Interviewer: The target is ribonuclease VapC from Thiotrichales: MNVNKLLDTCILIDFSHGKPAAQAFIDSLELAPCISVLTVTEILAGIRNQREQVLFENLFSLWEVLPVTQTIATQGGKWLNQYLRSHGTDFVDAILAASAKVHHLELVTCNIKHFPMFPQLAAPYSTSL

The starting minibinder is: QPRPDRPMTEAELEEARRKIRELLAQGKNIWSIVGIMAQEPYAANAIAKIIVEEAEKFKAAQQ

Backbone model:
């Protein structure tokens, strides 16, 4: 059974920078993926030029942007408490993980060591080179 | 620098639709087409809407 995907910021950054592996990953998507509203904030805060603004505003108009609900915040808070010091899981990582759990989505990220709550998580492509 | 919200001219719109149709025929998905079209100087927030319109026409033609 195929589950839909929740994309982390790093995937979007790599895509906007033209990384071939990220391009191939985005090309492989059959359904509009999900992103957290926190990912929208991170991306827009880091926009460097007009091309990036056009790219992301158009993608966000087509993709499913998930709000941070109280249920998500509660689960995220528990995981942040558990993993912050041991694995470098930060606030945004914890909310992203909780969003994936609550919505039954496959988390897609290259920062897999920040997500110890998902022990079988694998990056969609190599970040080397 | 182009403004993201300026209207495309009729010539720009026809060229955009033509390029989108070509990319659809190559098997590109909507998200990849957004990435390609975002590089065009005439691209704005409306380009996603045009891409979806052309993708729906393309899909309908397959039936």
């Amino acid at each position: 059974m195929n589950v839909n995907k929740l994309l982390d910021t790093c995937i979007l950054i790599d895509f906007s920078h033209g990384k071939p592996a990220a391009q191939a990953f985005i090309d492989s998507l059959e359904l509009a993926p999900c992103i957290s509203v926190l990912t929208v904030t991170e991306i827009l805060a880091g926009i460097r030029n007009q091309r990036e603004q056009v790219l992301f505003e158009n993608l966000f108009s087509l993709w499913e942007v998930l709000p941070v609900t109280q249920t998500i915040a509660t689960q995220g808070g528990k995981w942040l408490n558990q993993y912050l010091r041991s694995h470098g899981t930060d606030f945004v990582d914890a909310i992203l993980a909780a969003s994936a759990k609550v919505h039954h989505l496959e988390l897609v990220t290259c920062n897999i060591k920040h997500f110890p709550m998902f022990p079988q998580l694998a990056a969609p492509y190599s970040t080397s080179l | 620098q182009p403004r993201p919200d300026r209207p495309m001219t009729e010539a720009e719109l026809e060229e955009a639709r033509r390029k989108i149709r070509e990319l659809l025929a190559q098997g590109k998905n909507i998200w990849s087409i957004v990435g390609i079209m975002a590089q065009e100087p005439y691209a704005a927030n409306a380009i996603a809407k045009i891409i979806v319109e052309e993708a729906e026409k393309f899909k309908a033609a397959q039936q």

Designer: Every structure and binding effect here is computed rather than measured.

Interviewer: Can the Q39G, I47L variant out-bind the starting design?

Designer: Yes, it is predicted to, and it becomes the parent. Binder position 39 still only grazes target Arg51, and Leu47 touches target Asn58 less than isoleucine does. Elsewhere, binder Asn29 gains a backbone hydrogen bond to target Asp27, and binder Val34 reaches target Leu55. The fit may improve indirectly, but neither swap can be credited alone.

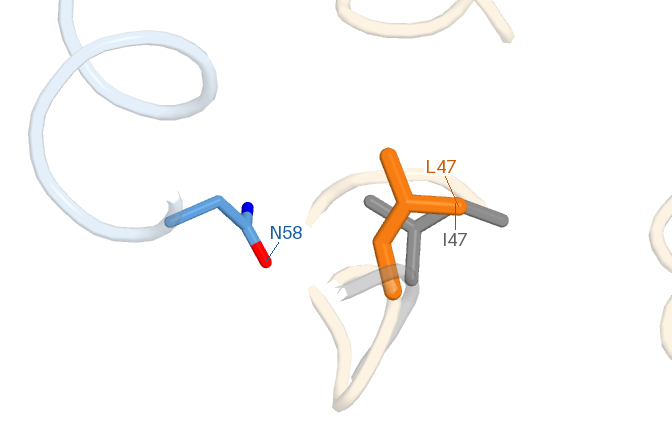
I47L beside target Asn58, with the old side chain gray, the new one orange and target residues blue. Throughout, dashed lines are the polar contacts of just the one model drawn; the text counts only contacts that most of the models share.

Interviewer: Does A48I help or hurt?

Designer: It hurts predicted binding badly. Ala48, in the binder's third helix, lies against target Asn58 and Leu62 and hydrogen-bonds to Asn58 through its backbone. Isoleucine keeps the packing but loses that bond, and binder Val34 leaves target Leu55. The larger side chain probably pries the surfaces apart.

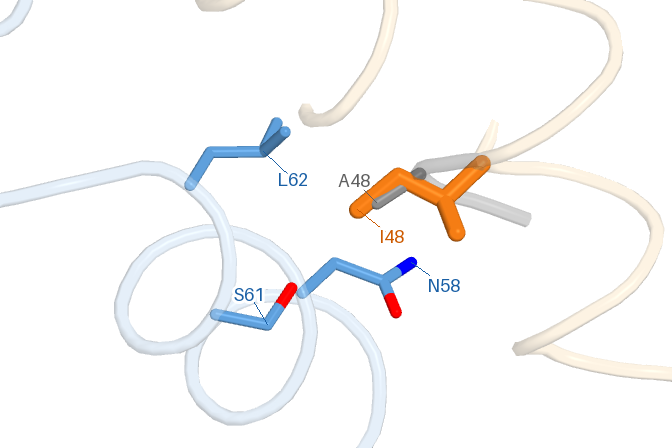
A48I with target Asn58, Ser61 and Leu62.

Interviewer: How does the R3K, A38D variant compare with the parent?

Designer: It is expected to bind far more weakly, with no reliable placement on the target. In the parent, Arg3 only brushes target Gln50 and Gln53, while Ala38, in the second helix, rests on target Leu55. Burying a charge against leucine could be costly, though the swaps aren't separated.

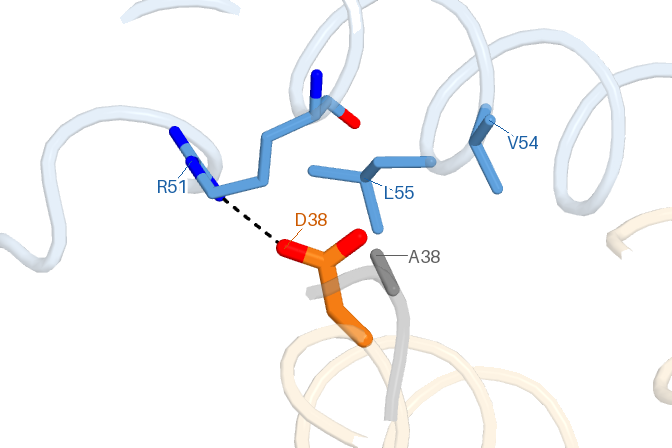
A38D with target Arg51, Val54 and Leu55.

Interviewer: Can P2H beat the parent?

Designer: No, the predictions roughly tie. Binder Pro2 skims target Gln50 and histidine finds no lasting partner, so little seems at stake.

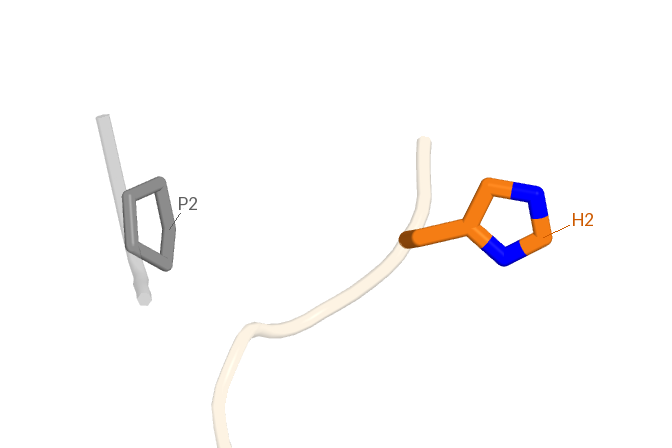
P2H, with the old binder laid onto the new pose and no target residue close enough to draw.

Interviewer: Is N29D a help or a hindrance?

Designer: A severe hindrance in the model, leaving no trustworthy pose. Asn29, in a binder loop, hydrogen-bonds to the backbone of target Ile26 and Asp27. Aspartate has nearly the same shape, but its side chain cannot donate those bonds, and its charge probably repels Asp27.

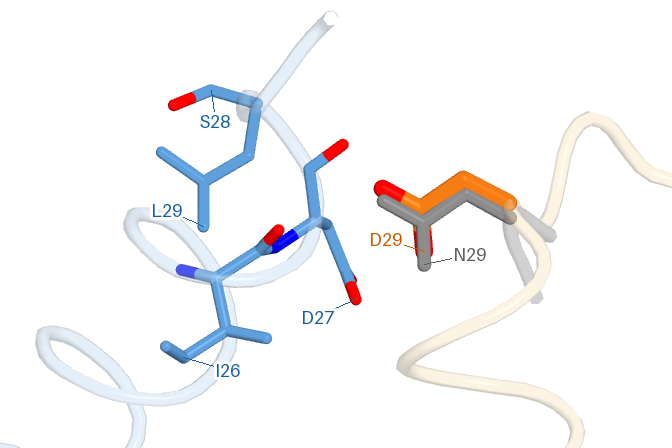
N29D with target Ile26, Asp27, Ser28 and Leu29.

Interviewer: Describe how A43Y binds relative to the parent.

Designer: More weakly, by prediction. Binder loop residue Ala43 lightly touches target Val54 and Asn58, whereas tyrosine holds no contact. Binder Trp31 and Gly35 gain hydrogen bonds to target Leu29 and Arg51, so the contacts don't explain the loss.

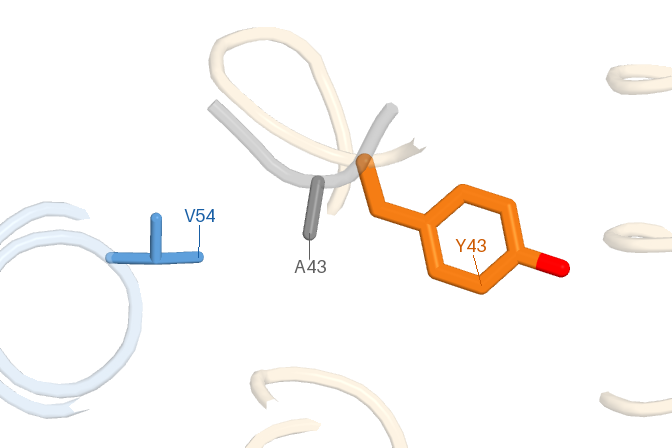
A43Y beside target Val54.

Interviewer: Can S32L with V34I outdo the parent?

Designer: Yes, computed binding improves, and both swaps carry forward. In the binder's second helix, Leu32 trades serine's hydrogen bond to target Asp27 for packing against Phe15, Gln23 and Asp27. Ile34 keeps valine's contacts with target Leu55 and Leu59 and adds Asn58, while binder Val52 now meets target Leu62. Fuller hydrophobic packing may be responsible, though this variant cannot say which swap matters.

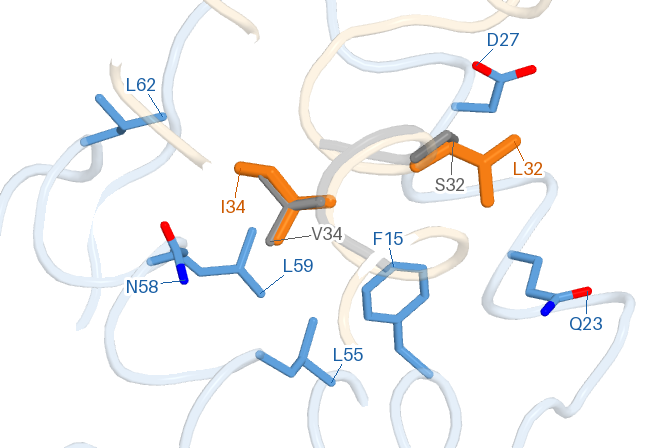
S32L and V34I with target Phe15, Gln23, Asp27, Leu55, Asn58 and Leu59.

Interviewer: Does I34L help or hurt?

Designer: Neither, in the predictions, so isoleucine stays. Leucine covers the same target residues, Leu55, Asn58 and Leu59, although binder Leu32 slips off target Phe15. This patch apparently accepts either shape.

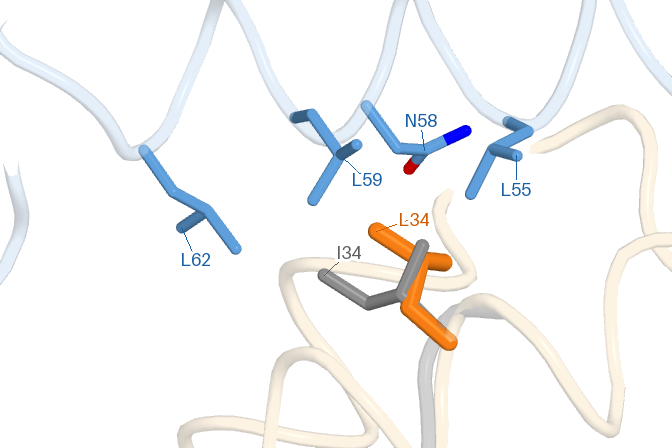
I34L with target Leu55, Asn58, Leu59 and Leu62.

Interviewer: How does A38Q with A48P compare?

Designer: Modelled binding is weaker than the parent's. Binder Gln38 reaches beyond target Leu55 to Arg51 and Val54. Pro48 still sits against target Asn58 and Leu62 but loses the backbone hydrogen bond, consistent with proline lacking an amide hydrogen. Binder Ile34 also parts from Asn58. Either swap could be responsible.

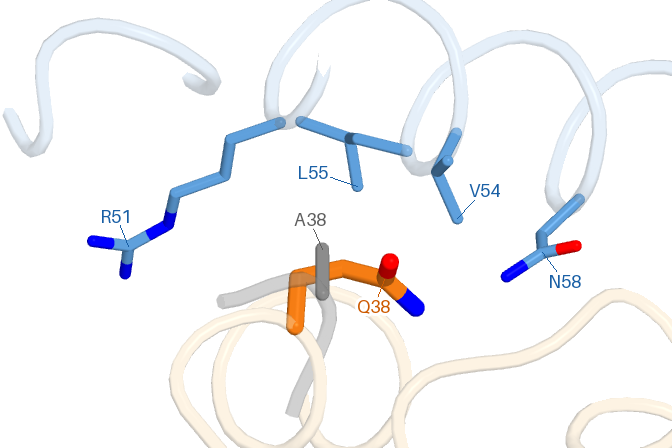
A38Q with target Arg51, Val54, Leu55 and Asn58.

Interviewer: Can F58Y out-bind the parent?

Designer: No, it is predicted to come out about level. Neither ring at this position in the binder's third helix stays in touch with the target.

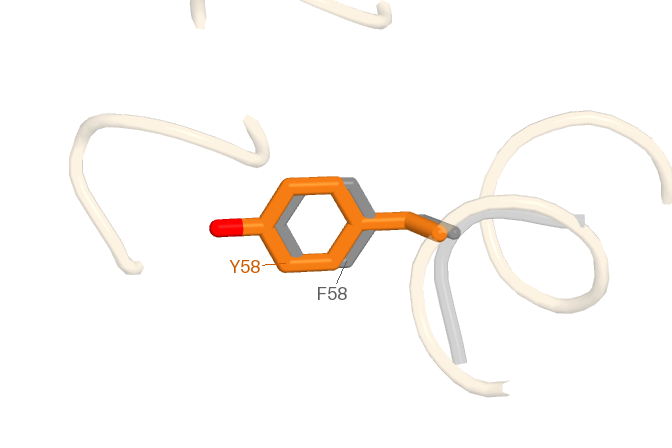
F58Y, with no target residue near enough to draw.

Interviewer: Does A46N help or hurt?

Designer: It helps computed binding, giving a new parent. Binder Ala46 has no stable contact, and asparagine only brushes target Asn58. However, binder Ala44 and Leu47 gain backbone hydrogen bonds to Asn58, and binder Ala38 adds packing on target Val54. Asparagine may shape its loop so the neighboring backbone faces Asn58.

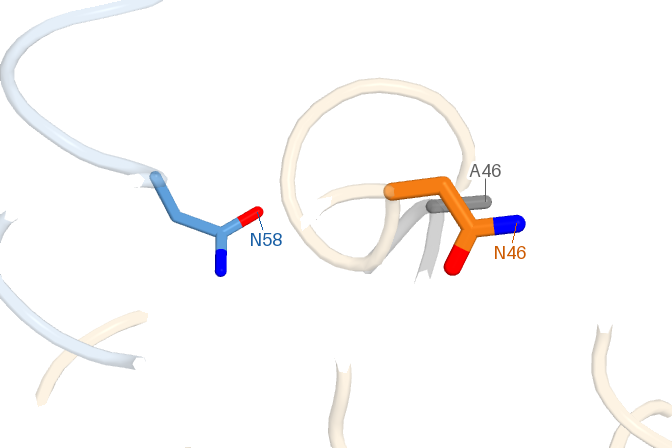
A46N beside target Asn58.

Interviewer: Describe the binding of L32M against the parent's.

Designer: It is expected to be much the same. Methionine, also hydrophobic, covers target Phe15, Gln23 and Asp27 as leucine does. Binder Arg3 loses a backbone hydrogen bond to target Gln50, at no evident cost.

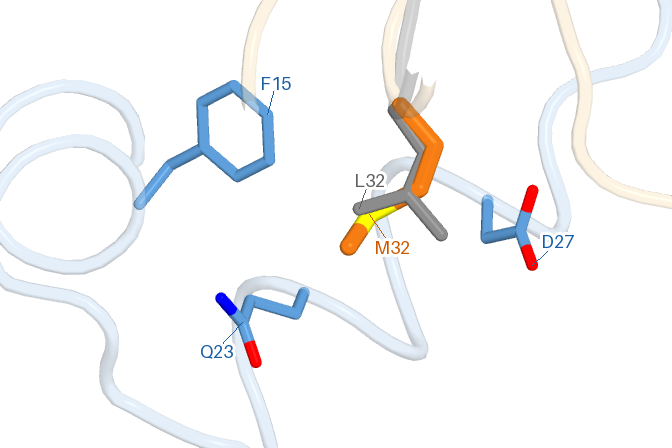
L32M with target Phe15, Gln23 and Asp27.

Interviewer: Can L32S beat the parent?

Designer: No, it roughly ties in the model, and leucine stays. Serine gives up target Phe15 and Gln23 but recovers its hydrogen bond to Asp27. That seems an even trade, and suggests the earlier paired gain owes more to V34I, though the background now differs.

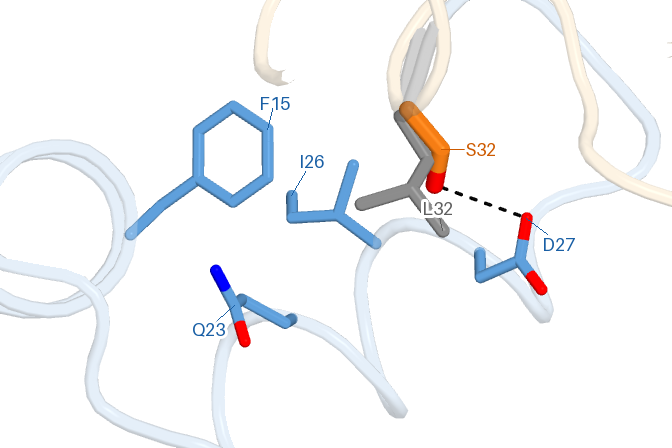
L32S with target Phe15, Gln23, Ile26 and Asp27.

Interviewer: Is A38R helpful or harmful?

Designer: Very harmful to predicted binding, with no dependable pose. Binder Ala38 nestles against target Val54 and Leu55, where a long, charged side chain probably cannot fit. The variants carrying aspartate or glutamine here also fall behind, but only this one isolates the position.

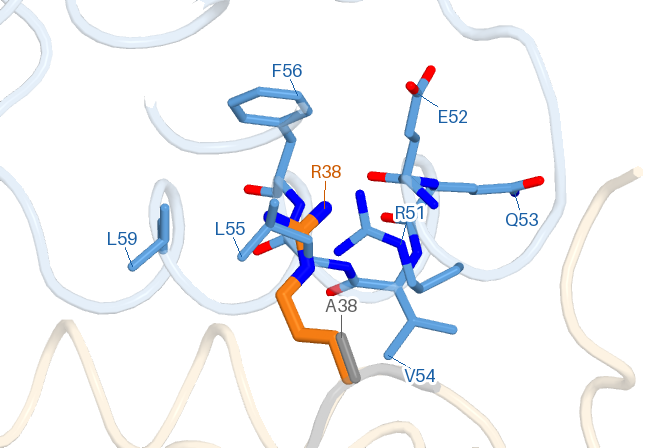
A38R laid onto the earlier design's pose, with target residues including Arg51, Val54 and Leu55.

Interviewer: How does G35M with N46L bind compared with the parent?

Designer: More weakly, the model says. Binder Met35 turns glycine's glancing contacts with target Phe15, Arg51 and Leu55 into packing and adds Gln23. But Leu46 loses touch with target Asn58, and the backbone hydrogen bonds from binder Leu47 to Asn58 and Arg3 to target Gln50 disappear. Removing Asn46 may undo its benefit, although methionine could also crowd the interface.

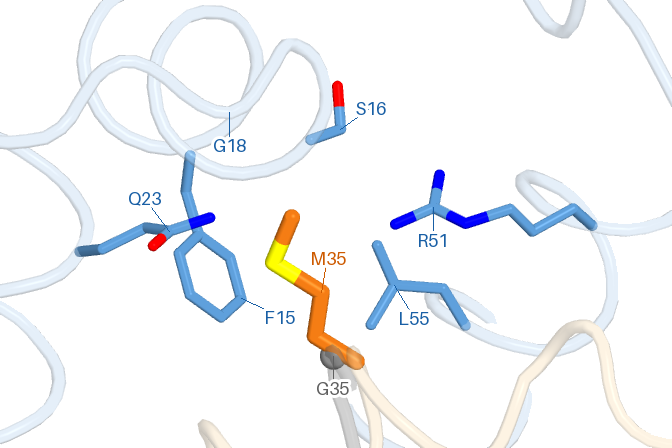
G35M with target Phe15, Gln23, Arg51 and Leu55.

Interviewer: Can G27V with A48Y out-bind the parent?

Designer: No, it is predicted to fall far short. Binder Val27, like glycine, just grazes target Asp27. Tyr48 keeps alanine's contacts, including the hydrogen bond, and adds target Ser61. Binder Lys28 and Pro4 gain contacts with target Asp27 and Gln50, while Arg3 loses its bond to Gln50. These contacts don't explain so large a drop. Bulk at 48 is suspect given A48I, but valine might also strain the loop.

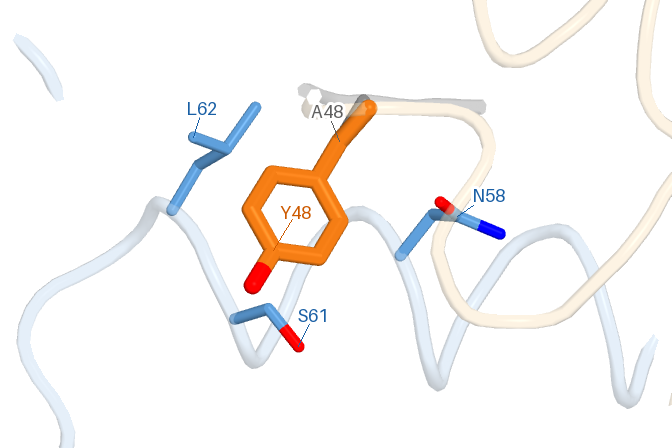
A48Y with target Asn58, Ser61 and Leu62.

Interviewer: Which design is best overall?

Designer: The one carrying S32L, V34I, Q39G, A46N and I47L. It has a confidently modelled interface and is predicted to bind far better than the start: QPRPDRPMTEAELEEARRKIRELLAQGKNIWLIIGIMAGEPYAANNLAKIIVEEAEKFKAAQQ

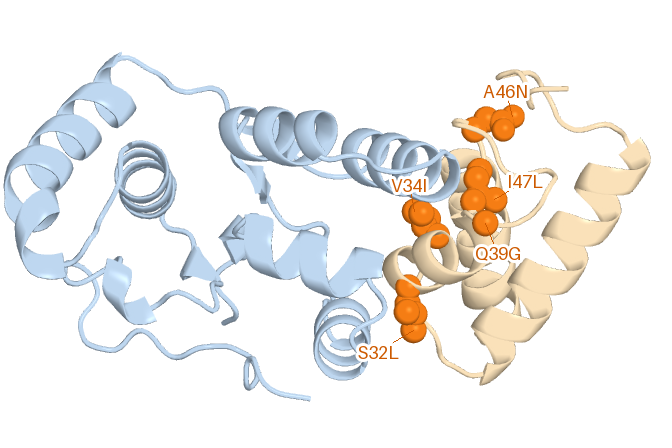
The whole final complex, target pale blue and binder pale orange, with side chains that differ from the start as orange spheres.

Interviewer: What does this target want from a binder?

Designer: The predictions favor asparagine at binder position 29, bonding to the target backbone at Ile26, Asp27 and Leu29. Beside it, Trp31 lies against target Leu29, Leu31, Ala32, Leu59 and Trp63, though no variant tests it. Position 34 suits isoleucine or leucine against target Leu55 and Leu59, while 32 accepts leucine, methionine or serine.

They also favor alanine at binder positions 38 and 48, where the surfaces seem to fit closely, and asparagine at 46, which appears to help the backbone of 44 and 47 join 48 in bonding to target Asn58. They argue against aspartate at 29, charged or long side chains at 38, bulk at 48 and tyrosine at 43. Extra contacts alone do not reliably improve predicted binding.